Side-chain changes at the interface of a nanobody with an antibiotic biosynthesis monooxygenase

The surface covered by the binder lay across the strands and neighbouring helices of an antibiotic biosynthesis monooxygenase from Gammaproteobacteria, and combined aliphatic side chains with charged and polar ones. The binder was a nanobody of 122 residues. All structures and binding outcomes described here came from prediction, and none was measured.

Target sequence: MLGIVAVLQAQAGKGDALAAEMNKIAAEVRKEEGNHAYNVHQSLDDKDVVMIYEQYTDQAALEAHRENMKGLGGGLKDLLAGRPDVKLFQLAQ

Starting nanobody: QVQLQESGGGLVQAGGSLRLSCAASGTIDRKNIMGWYRQAPGKEREFVATIFGSGFTNYADSVKGRFTISRDNAKNTVYLQMNSLKPEDTAVYYCAVIHYATILLGGDDDYWGQGTQVTVSS

Computed backbone of the complex, before any changes:
């Protein structure tokens, strides 16, 4: 089980729009057979900071997700202030 | 910008072994998936083995127990030891460096080698 934490910085004042766009993406990602979580969070300290928690069965599921994102992720660059900080984790059991 | 060069492919009899190498030039962020992928004629490219900066590895079920991925961070080189080769392993093998951000953005921030042919005869 692969876990993912992604932290996204929105352009100033665009945090609500970013969270809304990420929730639209989440609905599509949850249709993936290998996706077990895609949860969108806004920072309680700064609405322009968004965090996504994701879970995938294995590396093959992650590859399928990356292919699906080619059709979904195109609108994010106009909302983001920089490259997302993405960290990958292996379930520790 | 990263450039990748595979080596070590060739023709081998079933049951034999090969060791693939992939040398990377340029600067590689530690937030990358490094790995081997393969494409047989008329098939889509499939993941074979991946290795993370921590040393964690993942393998496709079809190669588990026969293939071993490793890396030498000082040389920016990743290896694939392929044992007990089968005709089904015949493919072009590609080295890849995949930035973590592509998981979220879906962009083409991946770096791929030109591939090395592995042919396993029965």
């Amino acid at each position: 089980m692969l876990g993912i934490v992604a932290v996204l910085q929105a352009q100033a004042g665009k945090g609500d729009a970013l969270a809304a766009e990420m929730n639209k993406i989440a609905a599509e990602v949850r249709k993936e057979e290998g996706n077990h979580a895609y949860n969108v969070h806004q920072s309680l300290d700064d609405k322009d900071v968004v965090m996504i928690y994701e879970q995938y069965t294995d590396q093959a599921a992650l590859e399928a997700h990356r292919e699906n994102m080619k059709g979904l992720g195109g609108g994010l660059k106009d909302l983001l202030a920089g490259r997302p900080d993405v960290k990958l984790f292996q379930l520790a059991q | 910008q990263v450039q990748l060069q595979e080596s070590g492919g060739g023709l081998v009899q079933a049951g034999g072994s090969l060791r693939l190498s992939c040398a990377a030039s340029g600067t590689i962020d530690r937030k990358n998936i490094m790995g081997w992928y393969r494409q047989a004629p008329g098939k889509e490219r499939e993941f074979v083995a991946t290795i993370f900066g921590s040393g964690f590895t993942n393998y496709a079920d079809s190669v588990k127990g026969r293939f071993t991925i490793s890396r030498d961070n000082a040389k920016n080189t990743v290896y694939l030891q392929m044992n007990s080769l089968k005709p089904e392993d015949t493919a072009v093998y590609y080295c890849a460096v995949i930035h973590y951000a592509t998981i979220l953005l879906g962009g083409d921030d991946d770096y791929w080698g030109q591939g090395t042919q592995v042919t396993v005869s029965s």

Residues were numbered sequentially along each chain, without an antibody numbering scheme. In the starting model, Ile103, Leu104 and Leu105 of the nanobody's third complementarity-determining region (CDR3) met a largely hydrophobic patch that included target Ile4, Ala6, Leu8, Leu76 and Pro84. Binder Asp109 and Asp110 paired with target Arg83 and Arg66, respectively, while CDR2 and the framework covered target Gln59, Glu63 and Gln90. A script chose the changes, and each mutant was compared with its parent, the best design up to that point.

1. The predicted effect of p.His99Trp, in CDR3, was negative. The histidine had rested against target Arg83 and formed a hydrogen bond with it, whereas tryptophan kept no consistent contact with the target. The larger indole probably could not reproduce the polar geometry of the imidazole, and the starting design remained the parent.

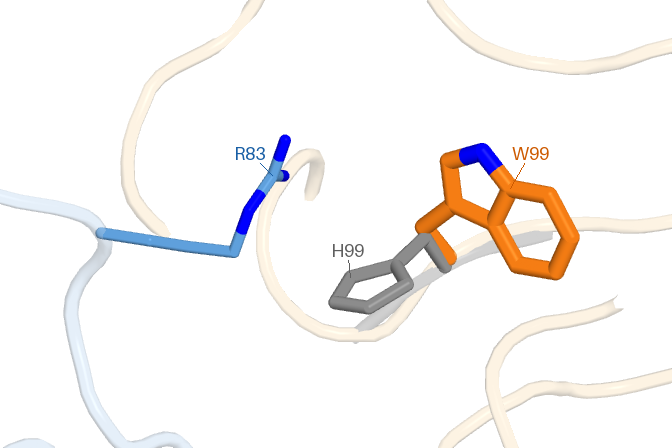
The p.His99Trp change beside target Arg83, with the old side chain in gray, the new one in orange and target residues in blue. The close-ups each come from a single predicted structure, whose polar contacts are dashed; only those that persist from model to model count as bonds in the text.

2. The CDR3 mutant p.Tyr100Ile came out behind in the prediction. Isoleucine still lay against target Val86 and Leu88, but contacts elsewhere were lost, including the hydrogen bond from binder Thr50 to target Gln59. The broad aromatic ring may have helped to seat the nanobody on this strand, and Tyr100 was retained.

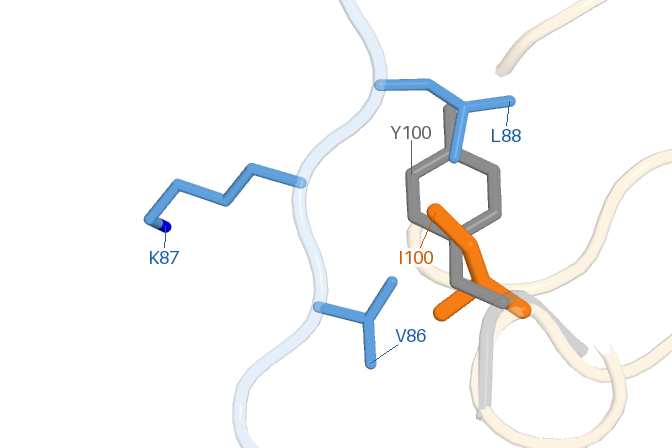
The p.Tyr100Ile change with target Val86, Lys87 and Leu88.

3. With p.Phe56Ser, in CDR2, predicted affinity fell. Phenylalanine had leaned on target Gln90, and the serine mutant could not be placed on the target with confidence. A small hydroxyl side chain presumably offered too little surface to replace the ring, and the change was dropped.

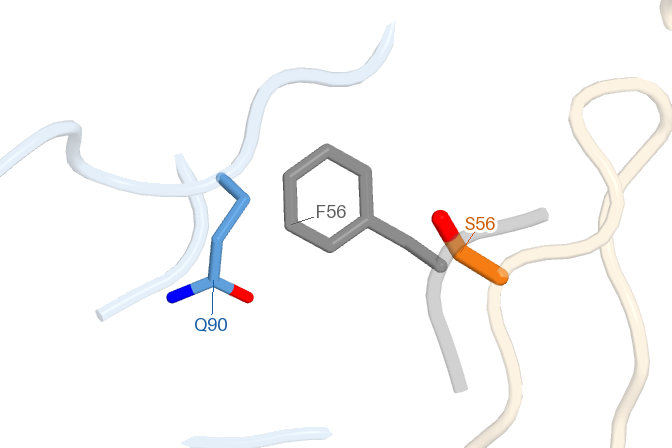
The p.Phe56Ser change beside target Gln90.

4. Another CDR2 mutant, p.Thr50Leu, came out about level with the parent. Leucine stayed in contact with target Gln59 but could not form threonine's hydrogen bond. Binder Tyr37 gained a hydrogen bond to target Arg66, while binder Ile33 and Ile103 lost contacts. These shifts may have offset one another, and the parent was kept.

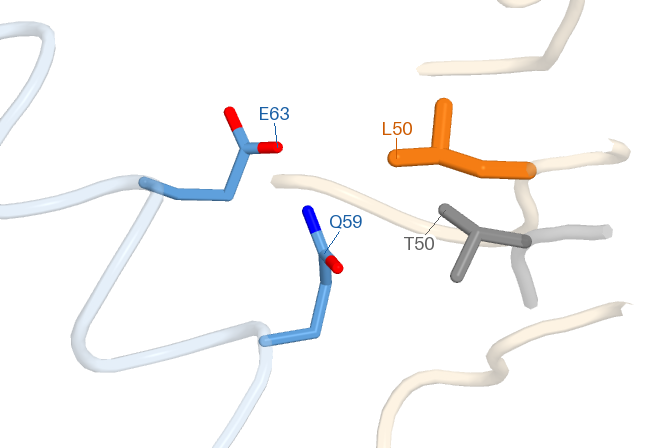
The p.Thr50Leu change with target Gln59 and Glu63.

5. Predicted affinity was essentially unchanged by p.Ile98Asn, near the start of CDR3. Asparagine preserved the packing against target Arg66 and added a hydrogen bond to it. Binder Lys31 also gained a bond to the backbone of target Val86, but binder Thr50 lost its bond to target Gln59. A neutral polar residue thus appeared acceptable here, although it was not adopted.

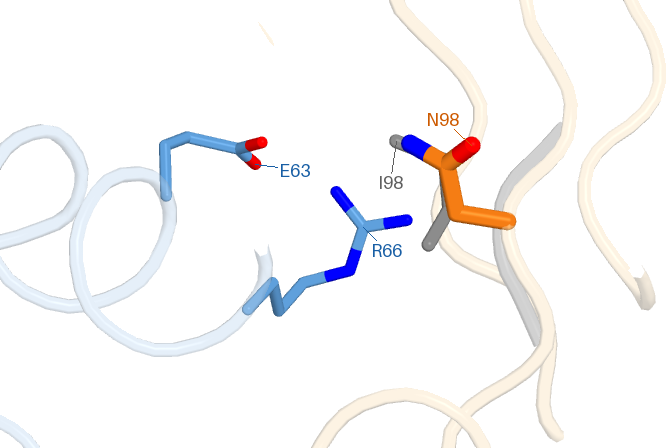
The p.Ile98Asn change with target Glu63 and Arg66.

6. The mutant p.Ile98Gly + p.Ile103Leu + p.Leu104Gly was far less likely to bind, by the model. In the parent, these residues had together covered target Arg66 and much of the hydrophobic patch; the mutant yielded no reliable complex and was discarded. Two glycines could have both removed packing surface and loosened CDR3, but no single change could be blamed.

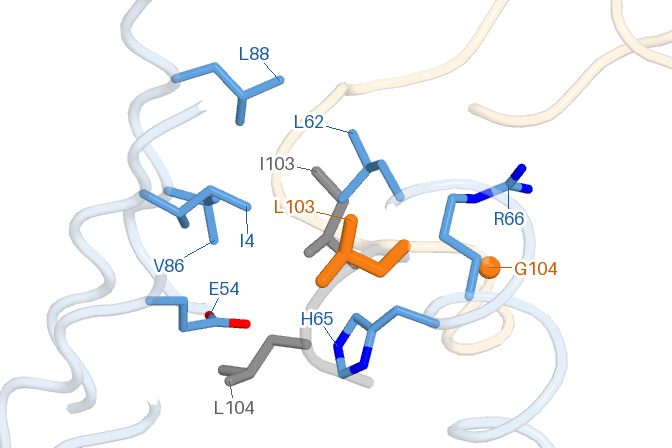
The changes p.Ile103Leu + p.Leu104Gly, laid onto the parent's pose, with target residues including Ile4, Leu62, His65 and Arg66.

7. In CDR1, p.Lys31Ile was inferior by the score. Lysine had formed a salt bridge with target Asp85, whereas isoleucine found no lasting partner, and binder Ile103 lost contact with target Ile4. Either the missing charge or a hydrophobic group at a polar site could have been responsible. The lysine was kept.

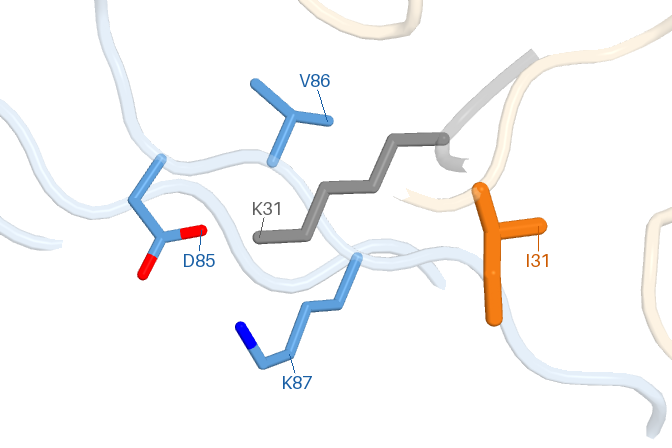
The p.Lys31Ile change with target Asp85, Val86 and Lys87.

8. Predicted affinity fell steeply with p.Ile98Glu. Although the isoleucine had lain against target Arg66, a plausible partner for a carboxylate, no dependable binding arrangement emerged. Since asparagine had been tolerated, the added charge or length was the likelier cause, perhaps through repulsion by nearby target Glu63. The parent stood.

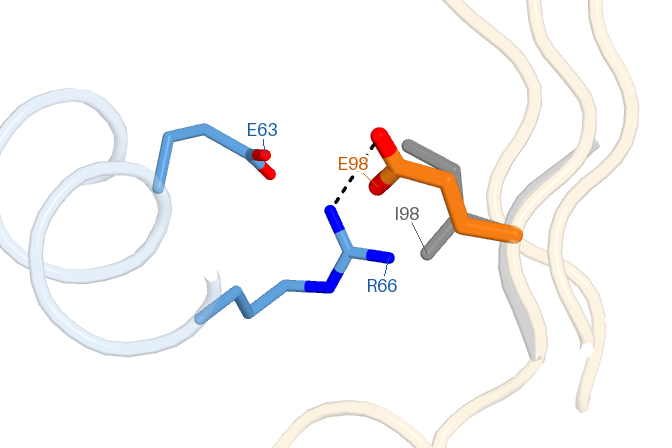
The p.Ile98Glu change with target Glu63 and Arg66.

9. The CDR3 change p.Leu105Pro had a strongly negative predicted effect. Leucine had touched target Leu76 and Pro84, and with proline the position of the nanobody became uncertain. Proline has a shorter reach and restricts the backbone, so it may have distorted the hydrophobic stretch of the loop. It was not carried forward.

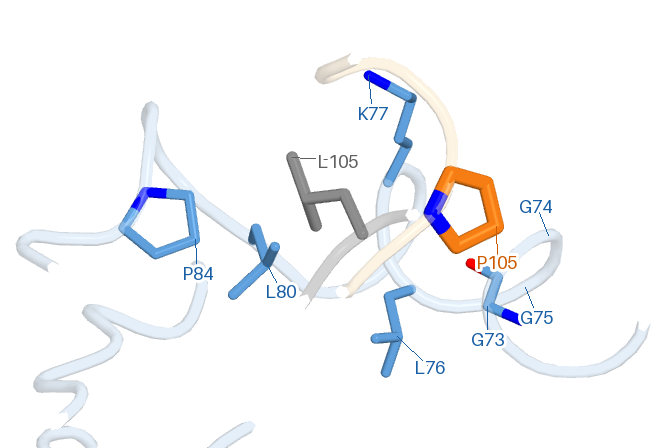
The p.Leu105Pro change, laid onto the parent's pose, with target residues including Leu76, Lys77, Leu80 and Pro84.

10. The combination p.Ile33Leu + p.Phe56Leu + p.Leu105Glu came out far behind in the prediction. It altered all three CDRs, at residues that had contacted target Leu88, Gln90, and Leu76 with Pro84, respectively, and gave no trustworthy complex. Placing a carboxylate against nonpolar residues was plausibly costly, but its share could not be separated from the others. All three changes were dropped.

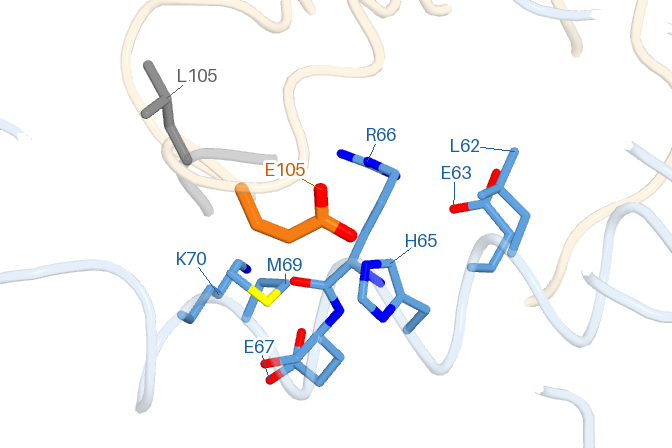
The p.Leu105Glu change, laid onto the parent's pose, with target residues including His65, Arg66, Met69 and Lys70.

11. By the model, p.Leu104Phe made the nanobody less likely to bind. The ring kept leucine's contacts with target Ala6, Leu8 and Pro84 and also reached Met22, Leu76 and Val86. Binder Tyr100 gained contacts too, but binder Ile103 lost target Ile4 and Leu62, and binder Ile33 lost target Leu88. The extra bulk seemed to be accommodated at the expense of existing packing, and the mutant was set aside.

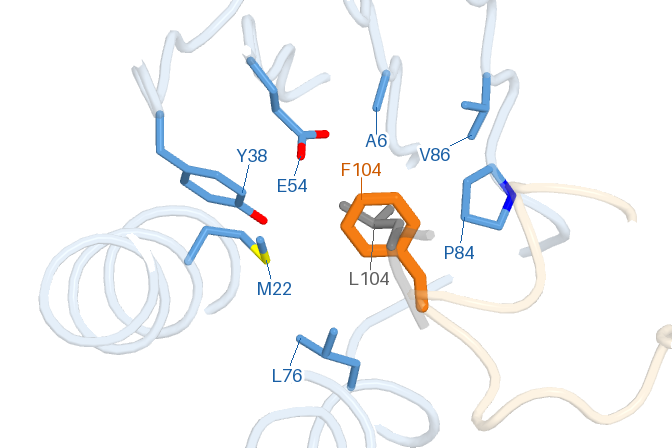
The p.Leu104Phe change with target residues including Ala6, Met22, Leu76, Pro84 and Val86.

12. The mutant p.Phe56Asn + p.Ile98Tyr + p.Leu104Tyr was markedly inferior by the score. It removed the ring beside target Gln90 and introduced large rings at positions that had faced target Arg66 and the hydrophobic patch. Crowding was possible, but without a credible model of the complex the cause remained unresolved. The starting design was still the parent.

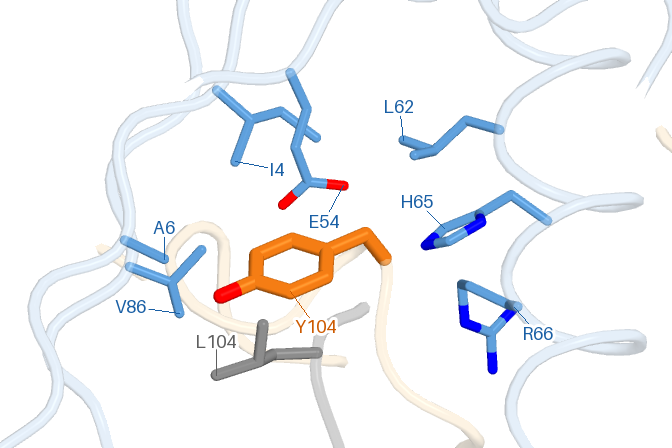
The p.Leu104Tyr change, laid onto the parent's pose, with target residues including Ile4, Ala6, Glu54 and Val86.

13. With p.Leu104Ile, predicted affinity rose sharply. Isoleucine retained the contacts with target Ala6 and Pro84 and gave up the one with Leu8, so the contacts alone did not explain the gain. Its branch lies closer to the backbone than leucine's, which may have suited the site or steadied the loop without adding volume. This mutant became the parent.

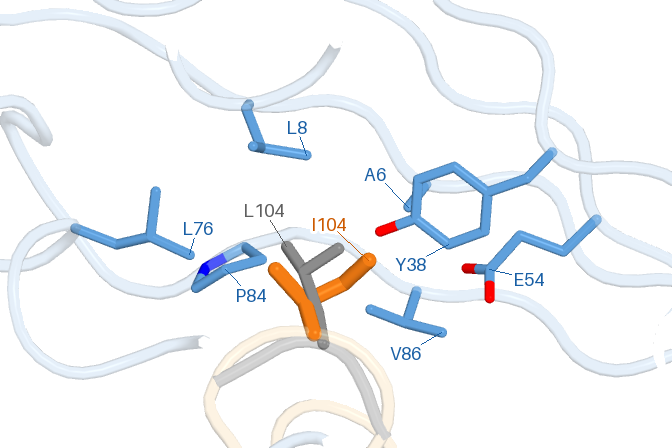
The p.Leu104Ile change with target residues including Ala6, Leu8 and Pro84.

14. On the new parent, p.Lys31Asn had a roughly neutral predicted effect. The salt bridge to target Asp85 disappeared, and asparagine only grazed target Val86. The bridge therefore seemed dispensable, and the earlier penalty for isoleucine may have reflected its hydrophobicity or shape, although the two parents differed. Lys31 stayed.

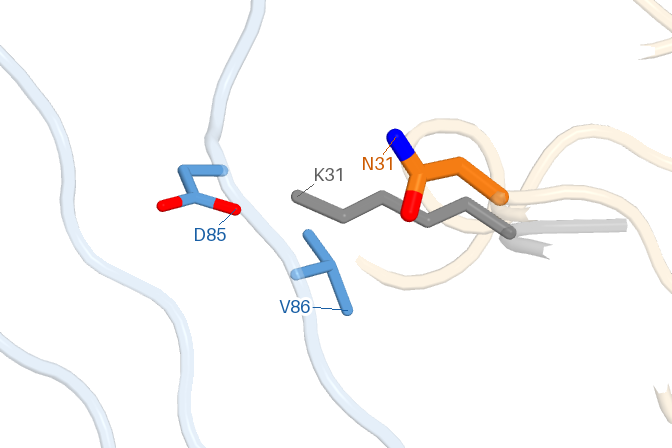
The p.Lys31Asn change with target Asp85 and Val86.

15. The CDR3 mutant p.Thr102Ser was about as likely to bind as the parent, by the model. Both residues formed a hydrogen bond with target Arg66, which suggested that threonine's methyl group contributed little. The parent was not replaced.

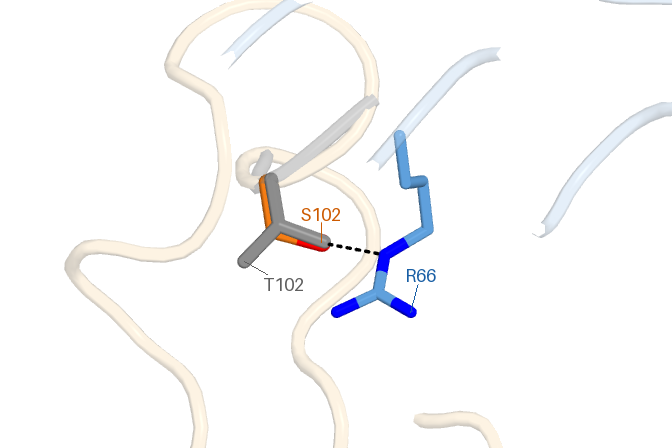
The p.Thr102Ser change beside target Arg66.

16. Predicted affinity fell with p.His99Gln. Glutamine only brushed target Arg83, without histidine's hydrogen bond; among other losses, binder Ala101 parted from the same arginine and binder Leu105 from target Leu76. Together with the tryptophan result, this suggested that neither polarity nor aromaticity alone could stand in for the compact imidazole, which was retained.

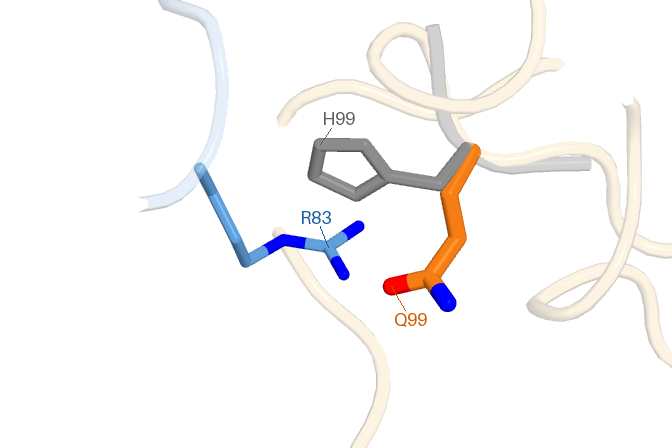
The p.His99Gln change beside target Arg83.

17. For p.Ile104Tyr, the predicted effect was large and negative. Tyrosine reached beyond target Ala6 and Pro84 to Met22, Leu76 and Val86, and formed a hydrogen bond with Glu54. However, binder Ile103 lost both its contact with target Ile4 and its backbone hydrogen bond to target His65. As with phenylalanine, a ring here apparently unseated its neighbour, and Ile104 was kept.

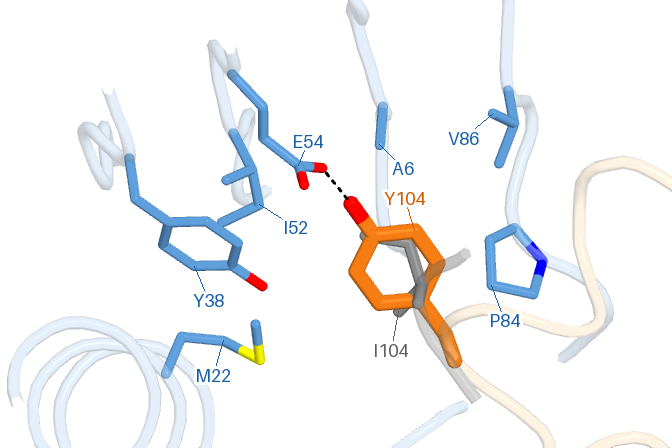
The p.Ile104Tyr change with target residues including Ala6, Met22, Glu54, Pro84 and Val86.

18. The mutant p.Phe52Tyr + p.Asn58Tyr + p.Thr102Ser came out ahead in the prediction. In CDR2, Tyr52 kept the contact with target Leu88 and added packing and a hydrogen bond to target Gln59. Tyr58 still touched Gln59 but exchanged asparagine's hydrogen bond to it for one to target Gln90, while its ring spread over that residue and target Leu2. Ser102 preserved the bond to target Arg66. Elsewhere, binder Phe47 gained contact with target Glu63, while binder Ile33 and Leu105 lost target Leu88 and Leu76, respectively. Because the serine alone had been neutral, the tyrosines probably supplied the gain, though neither could be credited individually. All three changes were kept.

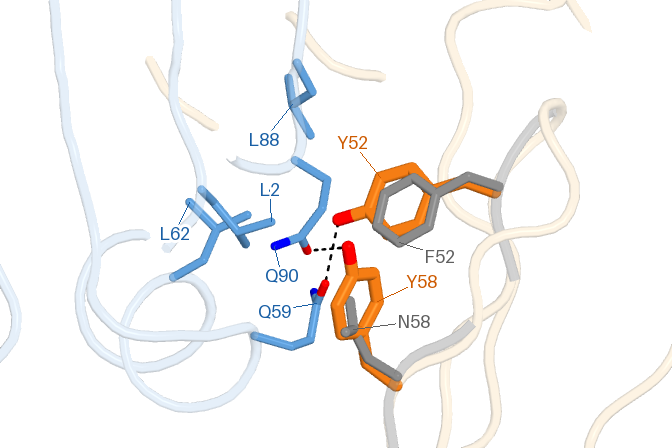
The changes p.Phe52Tyr + p.Asn58Tyr with target Leu2, Gln59, Leu62, Leu88 and Gln90.

The best design overall carried p.Phe52Tyr + p.Asn58Tyr + p.Thr102Ser + p.Leu104Ile and was far superior to the starting nanobody by the score. Its interface was predicted with confidence and included a salt bridge, absent at the start, between binder Asp108 and target Lys77.

Final nanobody: QVQLQESGGGLVQAGGSLRLSCAASGTIDRKNIMGWYRQAPGKEREFVATIYGSGFTYYADSVKGRFTISRDNAKNTVYLQMNSLKPEDTAVYYCAVIHYASIILGGDDDYWGQGTQVTVSS

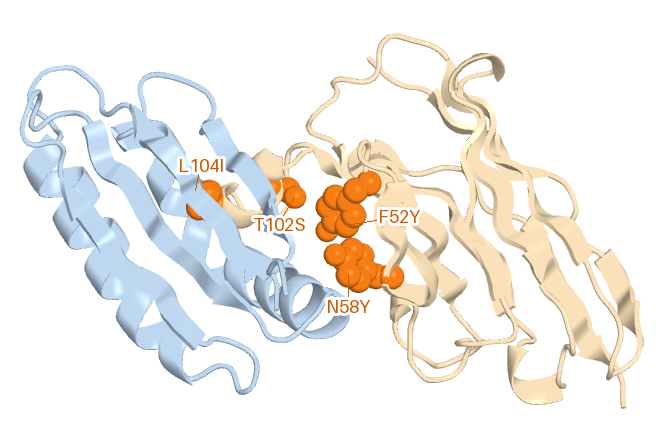
The whole final complex, with the target in pale blue, the binder in pale orange and the side chains that differ from the start as orange spheres.

Taken together, the predictions favored a binder that presented aliphatic side chains at positions 103 to 105 to the target's hydrophobic patch, with isoleucine the best residue tried at 104. Around this core, they favored histidine at 99 against target Arg83 and aromatic rings at 100 and 56 against the target strand running from Val86 to Gln90. Tyrosines at 52 and 58, tested only together, appeared to suit target Gln59 and Gln90 by combining packing with hydrogen bonds. The salt bridges of binder Asp109 and Asp110 were present in both the starting and final designs but were never probed. There was latitude for asparagine at binder positions 31 and 98, leucine at 50 and serine at 102. The predictions disfavored isoleucine at 31, glutamate at 98, proline at 105, and aromatic rings at 104, even though those rings touched more of the target.